# A nanobody against a Fusarium oxysporum inhibitor I9 domain protein

The starting design is a 113-residue nanobody that meets its target, an inhibitor I9 domain-containing protein from Fusarium oxysporum, largely through its framework. All structures and changes in binding here come from computation, not experiment.

Target sequence: MDATKQIHLIAEGNNRPSSRQNLCVFIRLKAGAPARAHSSYAIRTLIQEKLSAVSNKIRQVFQARSGWAVLTADSETGDFLVEKQAEWAAELGATTVETNK

Starting nanobody: EVQLVESGGGVVQPGGSLRLSCVASRITDSGNIMAWYRQTPGNQRDWLATIGSDGGAAYADSVKGRFTVSRDNAKNTVYLQMNSLRPEDTALYYCRDYYNGYWGQGTLVTVSS

The predicted pose of the binder on its target:
Amino acid sequence: MDATKQIHLIAEGNNRPSSRQNLCVFIRLKAGAPARAHSSYAIRTLIQEKLSAVSNKIRQVFQARSGWAVLTADSETGDFLVEKQAEWAAELGATTVETNK
Amino acid sequence: EVQLVESGGGVVQPGGSLRLSCVASRITDSGNIMAWYRQTPGNQRDWLATIGSDGGAAYADSVKGRFTVSRDNAKNTVYLQMNSLRPEDTALYYCRDYYNGYWGQGTLVTVSS
Repeated sequence: MDATKQIHLIAEGNNRPSSRQNLCVFIRLKAGAPARAHSSYAIRTLIQEKLSAVSNKIRQVFQARSGWAVLTADSETGDFLVEKQAEWAAELGATTVETNK
Repeated sequence: EVQLVESGGGVVQPGGSLRLSCVASRITDSGNIMAWYRQTPGNQRDWLATIGSDGGAAYADSVKGRFTVSRDNAKNTVYLQMNSLRPEDTALYYCRDYYNGYWGQGTLVTVSS
């Protein structure tokens, strides 16, 4: 099967989203929440201190309108952050930790 | 919903450069935190780069130093400047808004002598 035909097959099948490719986890905060004034480094450090297993798995933390967005090394880490949110997110005052669909 | 349109793909020689564009239809709750991915036959889409609303960026090791993501917020547009292109960079390139929209159609980059 030549590469041109394989590329066409990829293009024809790629019109649906895949949750396994979502690398971003959102930490939602109410307006005025103190954690909105933290630095990206402080957010990252808190998560890593509470969940040592994710220590090299957070690539970047970005500000978002709803709070913070955490870019993870793989989707499994993102799922882990969401699953374990009770262990770390309350300290930030988070209303929700979620991946967007 | 967010609709994304990629453009700028084409055929280039090894060592060449291309600049891809991705226009988003509107700003989302994420502030349009945008990412570039690419896909080759038989493989999942690979993450390449992500850019936040303030221009902060992260890169996959495979493209760091060769690819640069940037944005023009007035145009709701994100760019991927690709330099020092190699045959293994041949792929269908997609942008994504992490606020969960459909992927666009992609733009094809072919690096071939």

Residues are numbered sequentially along each chain, without an antibody numbering scheme. Binder Gln39, Pro41, Leu92 and Leu108 lie along the target helix carrying Gln6, Ile7, Ile10 and Ala11. Binder Tyr37, Arg45 and Trp103 gather around target Gln21. On the target's strands, binder Trp47 covers Leu23, Arg59 and Leu71, while binder Ile33 and Thr50 meet Phe62.

## The CDR loops along the target's strands

Tyr98Leu changes a CDR3 residue that rests against target Cys24, Phe26 and Leu71. As modeled, it appears to impair binding, and the starting design remains the best design so far. The variant has no reliable placement on the target, which suggests that hydrophobic character alone is not enough here.

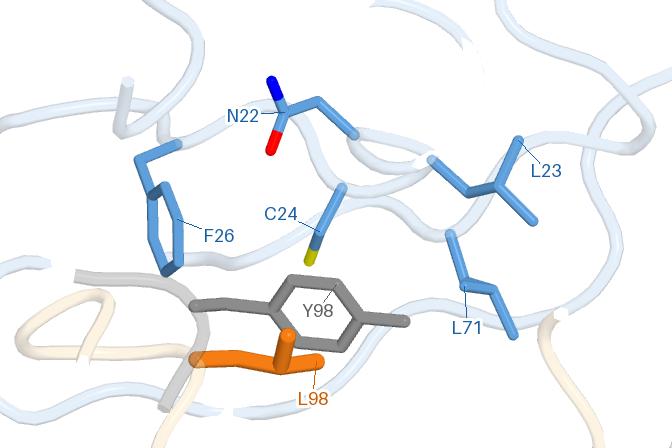
Tyr98Leu near target Cys24, Phe26 and Leu71, with the old side chain in gray, the new one in orange and target residues in blue. Only one of the repeated predictions is pictured each time, with dashes for its possible hydrogen bonds; the discussion ignores those that don't recur across predictions.

Thr28Asn alters a CDR1 residue that only grazes target Arg65. Predicted binding stays about where it was. The asparagine makes no lasting contact, so threonine's light touch probably contributes little.

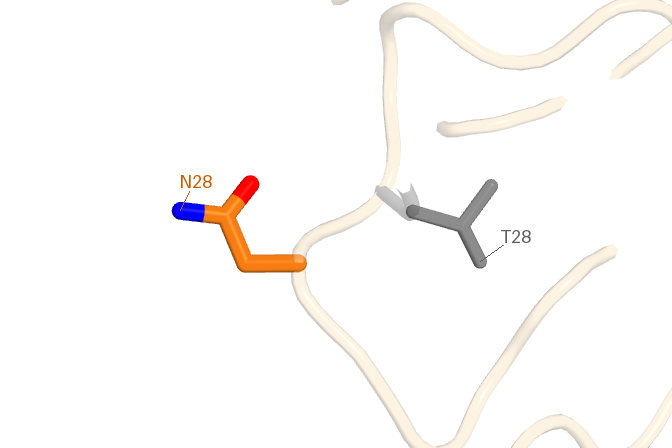
Thr28Asn, with the old binder laid onto the new pose and no target residue close enough to draw.

Ala57Val enlarges a CDR2 residue in marginal contact with target Gln60. The computed verdict is neutral for binding. Val57 hydrogen-bonds to Gln60 through its own backbone, an interaction that does not require a valine side chain.

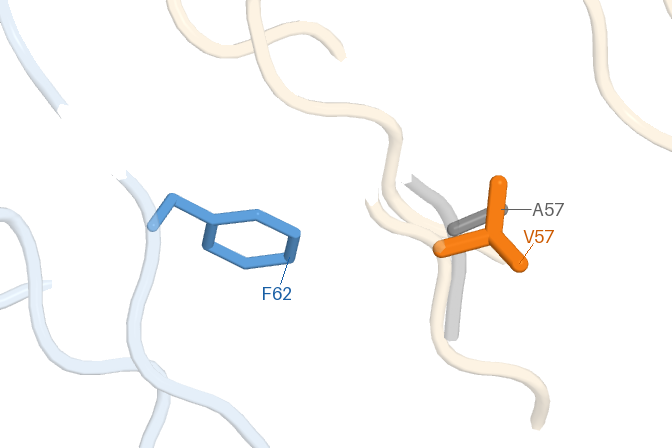
Ala57Val beside target Phe62.

Tyr99Arg replaces a CDR3 ring that brushes target Asn100 and Lys101. The predicted outcome is a large loss of binding, and the complex no longer takes a dependable shape. A positive charge may be unwelcome near target Lys101 and Arg65, or the ring may matter more than its light contacts suggest.

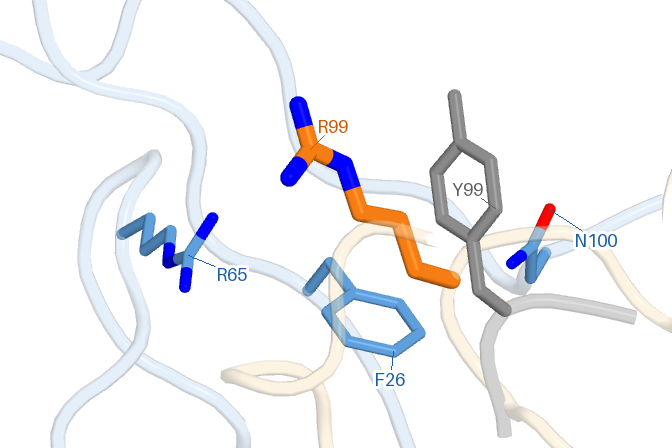
Tyr99Arg with target Phe26, Arg65 and Asn100.

Ala58Lys falls in CDR2, where the alanine lightly touches target Gln60 and Leu71. Predicted affinity is far lower than for the best design so far. No convincing arrangement emerges, but a long, positive side chain could plausibly crowd this spot or be repelled by target Arg59.

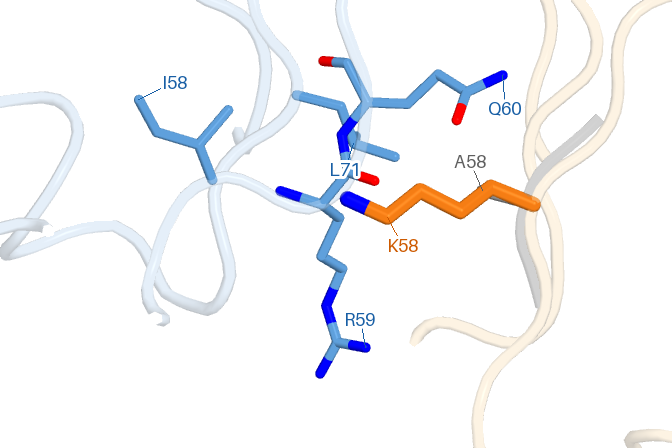
Ala58Lys, laid onto the earlier design's pose, with target Ile58, Arg59, Gln60 and Leu71.

Ile27Leu changes a CDR1 residue with no regular partner on the target. In the model, it leaves binding essentially unaffected. Leucine finds no partner either. The backbones of binder Tyr98 and Tyr99 gain hydrogen bonds to target Asn100, without evident benefit.

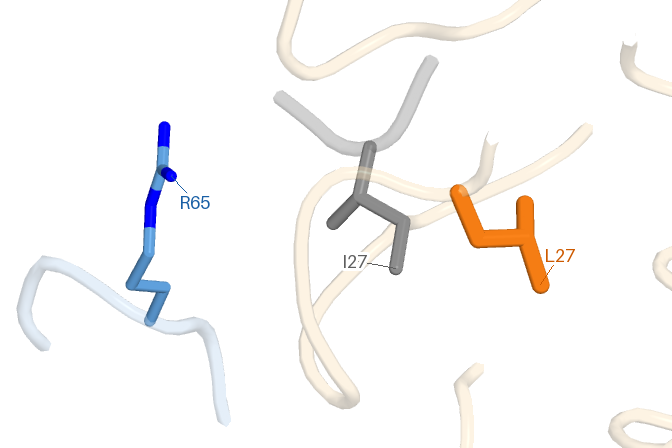
Ile27Leu near target Arg65.

Tyr98Trp returns to the CDR3 ring lying on target Cys24, Phe26 and Leu71. Here, predicted binding gets much worse, and the binder's position becomes uncertain. The larger ring may not fit, and together with leucine it suggests that a greasier side chain is not what this site needs.

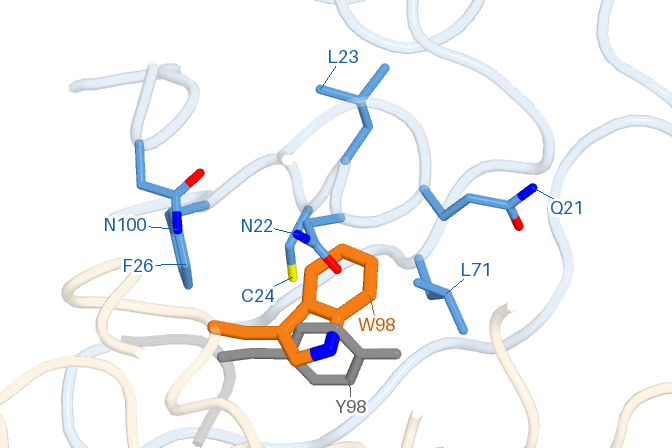
Tyr98Trp among target Gln21, Asn22, Leu23, Cys24, Phe26, Leu71 and Asn100.

Tyr102Phe removes a hydroxyl from a CDR3 residue that does not consistently reach the target. The mutation is predicted to be neutral. Phenylalanine also stays out of the interface, so the hydroxyl seems dispensable.

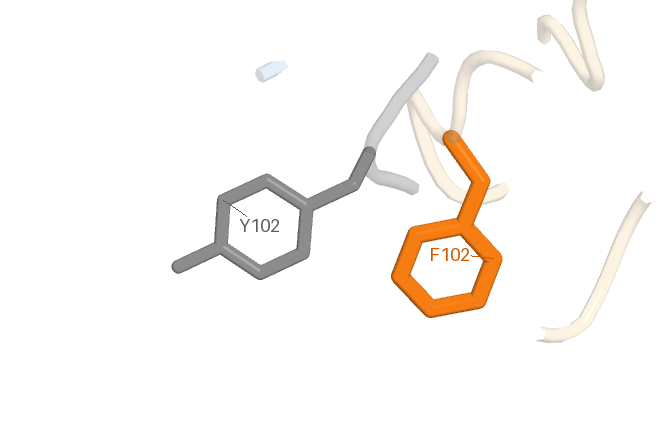
Tyr102Phe, with the old binder laid onto the new pose and no target residue within drawing range.

Gly101Glu adds a side chain at another CDR3 position without a stable target contact. The modeled result is a loss of binding, with no well-defined complex. Lost contacts cannot explain this, though the loop may need glycine's flexibility or small size. The starting design is still the best design so far.

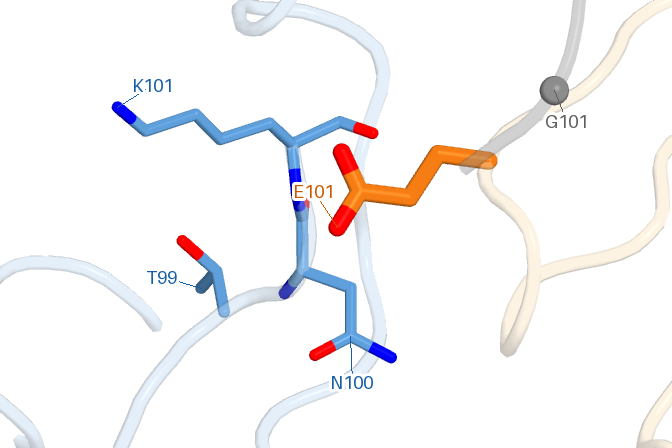
Gly101Glu, laid onto the earlier design's pose, near target Thr99, Asn100 and Lys101.

## CDR1 and CDR2 around target Arg28 and Phe62

Ser30Asp places a negative charge in CDR1, where the serine has no persistent contact. Predicted affinity is higher, and this variant becomes the best design so far. Asp30 forms a salt bridge with target Arg28 and hydrogen-bonds to both the side chain and backbone of target Ser66. The carboxylate likely helps by pairing with a basic, polar patch that serine leaves unused.

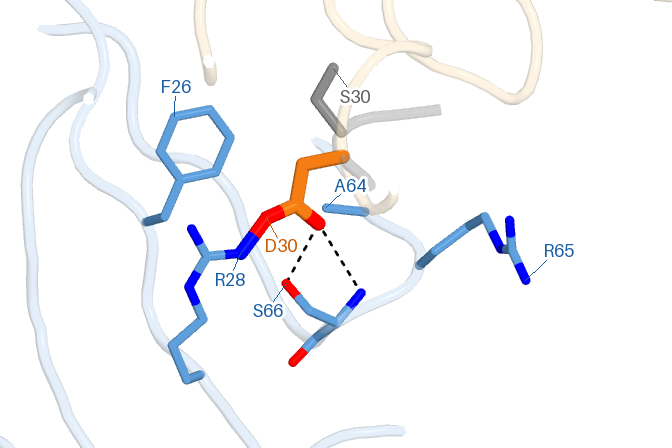
Ser30Asp with target Phe26, Arg28, Ala64, Arg65 and Ser66.

Gly56Met, made on the Ser30Asp design, replaces a CDR2 glycine that skims target Phe62. The model shows no appreciable effect on binding, and the mutation is not kept. Methionine does lie against target Gln60 and Phe62, but the cost of ordering a flexible side chain may cancel that gain.

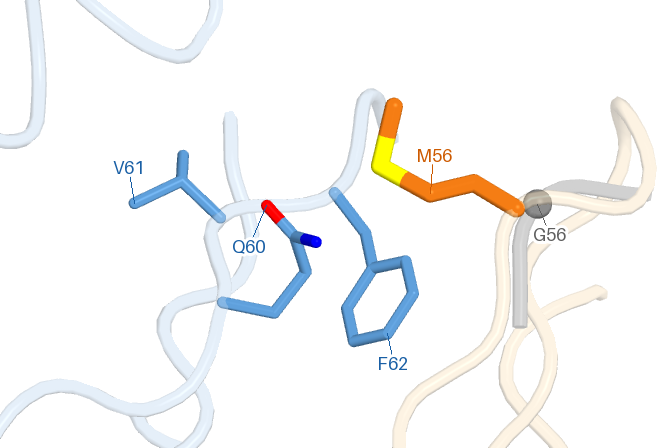
Gly56Met alongside target Gln60, Val61 and Phe62.

## CDR3 between target Gln21 and Asn100

Tyr98Glu swaps the ring, which in the Ser30Asp design contacts target Cys24 and Leu71, for an acid. Predicted binding gets far better, making Ser30Asp/Tyr98Glu the best design so far. Glu98 keeps the Cys24 contact, gives up Leu71 and hydrogen-bonds through its backbone to target Asn100.

Tyrosine makes that backbone bond in the Ile27Leu variant too, so the contacts do not fully explain the gain. A slender, polar side chain may suit this partly polar site on a positively charged target better than leucine or tryptophan does. Those two, however, are modeled without Asp30, so the comparison is imperfect.

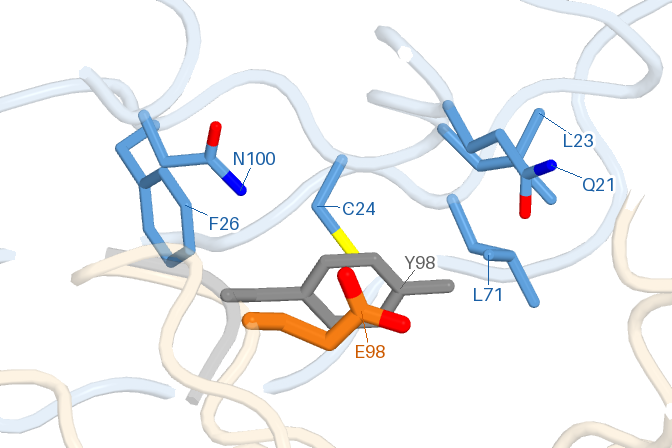
Tyr98Glu among target Gln21, Leu23, Cys24, Phe26, Leu71 and Asn100.

Arg96Lys changes a CDR3 residue that hydrogen-bonds to target Asn22 and the backbone of target Gln21. The computed verdict is neutral, and arginine stays. Lysine reproduces these bonds, suggesting that either long, positive donor can serve.

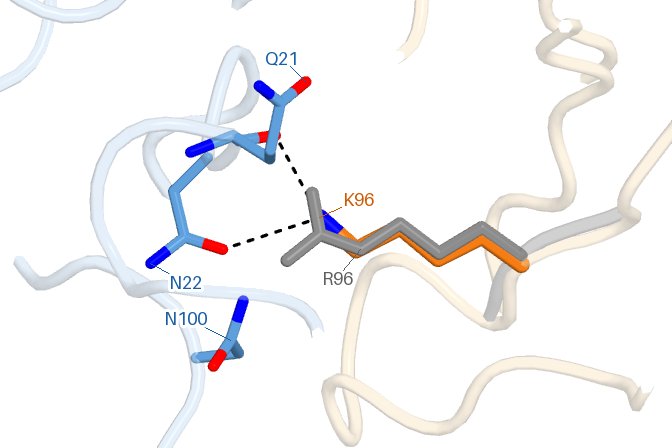
Arg96Lys with target Gln21, Asn22 and Asn100.

## CDR1 and CDR2 beside target Gln63 to Arg65

Asn32Asp turns a CDR1 amide with no settled contact into an acid. The predicted outcome is a gain in binding, and Ser30Asp/Asn32Asp/Tyr98Glu becomes the best design so far. Asp32 sits against target Ala64 and hydrogen-bonds to the backbone of target Arg65, probably because a carboxylate is a strong acceptor for a backbone NH.

Other contacts shift too, so the gain may not be purely local. Binder Tyr37 now presses on target Gln21, binder Gln44 hydrogen-bonds to target Ser18, and binder Arg96 touches target Asn100. Binder Asp30 loses its bond to the target Ser66 backbone, and binder Tyr99 no longer packs against target Arg28.

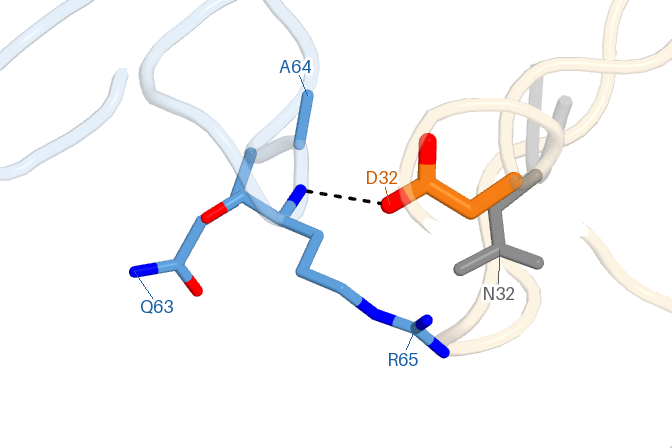
Asn32Asp next to target Gln63, Ala64 and Arg65.

Asp54Asn removes a charge from a CDR2 residue that has no sustained contact. Predicted affinity is similar, and the mutation is not carried forward. Asparagine only just reaches target Gln63, so charge seems to matter little here.

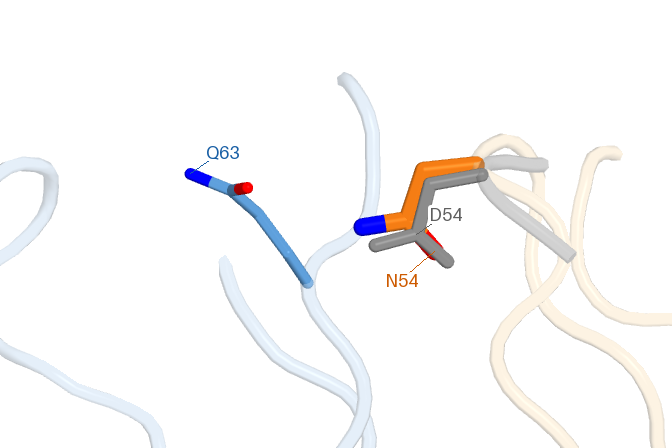
Asp54Asn near target Gln63.

Ser53Thr adds a methyl group to the neighboring CDR2 residue, which also lacks a firm contact. As modeled, binding appears unchanged, and serine stays. Threonine likewise does not engage the target.

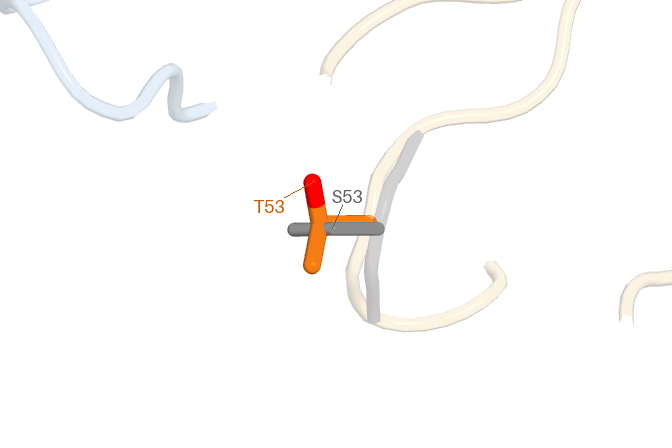
Ser53Thr, with no target residue near enough to draw.

## The final interface

The best design overall is Ser30Asp/Asn32Asp/Tyr98Glu. It is predicted to bind far better than the starting design, with a confidently modeled interface.

Final nanobody: EVQLVESGGGVVQPGGSLRLSCVASRITDDGDIMAWYRQTPGNQRDWLATIGSDGGAAYADSVKGRFTVSRDNAKNTVYLQMNSLRPEDTALYYCRDEYNGYWGQGTLVTVSS

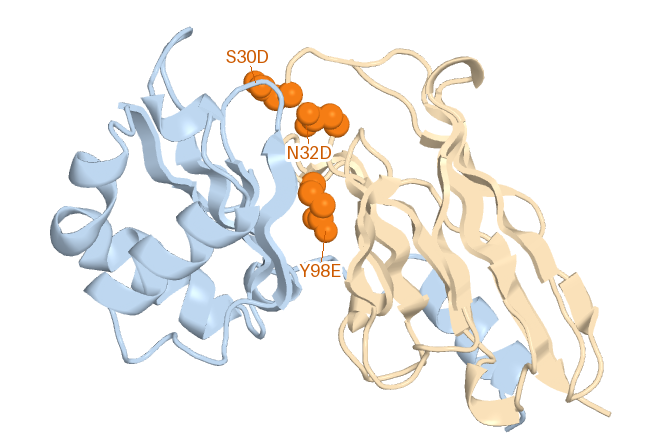
The whole final complex, with the target in pale blue, the binder in pale orange and the side chains that differ from the start as orange spheres.

The predictions favor acids at specific binder positions: Asp30 against target Arg28 and Ser66, Asp32 against the target Arg65 backbone, and Glu98 against target Cys24 and Asn100. In the final model, the Glu98 side chain also hydrogen-bonds to Asn100. Binder Tyr99 is worth keeping, since it now lies against target Phe26, Glu98 and Lys101 and hydrogen-bonds to target Arg28, Glu98 and Lys101. Binder position 96 accepts arginine or lysine as a donor to target Gln21 and Asn22.

Beneath these polar contacts, binder Ile33, Trp47 and Thr50 cover the target's hydrophobic strand face, and the framework holds the region around target Gln21 and the helix bearing Ile10. These binder residues are never varied, so their best side chains remain unknown.

The predictions disfavor lysine at binder position 58, arginine at 99, and leucine or tryptophan at 98. Glutamate in place of Gly101 also fares badly, so negative charge does not help everywhere. The mutations tried at binder positions 27, 28, 53, 54, 56, 57 and 102 make little predicted difference, even where they add a contact.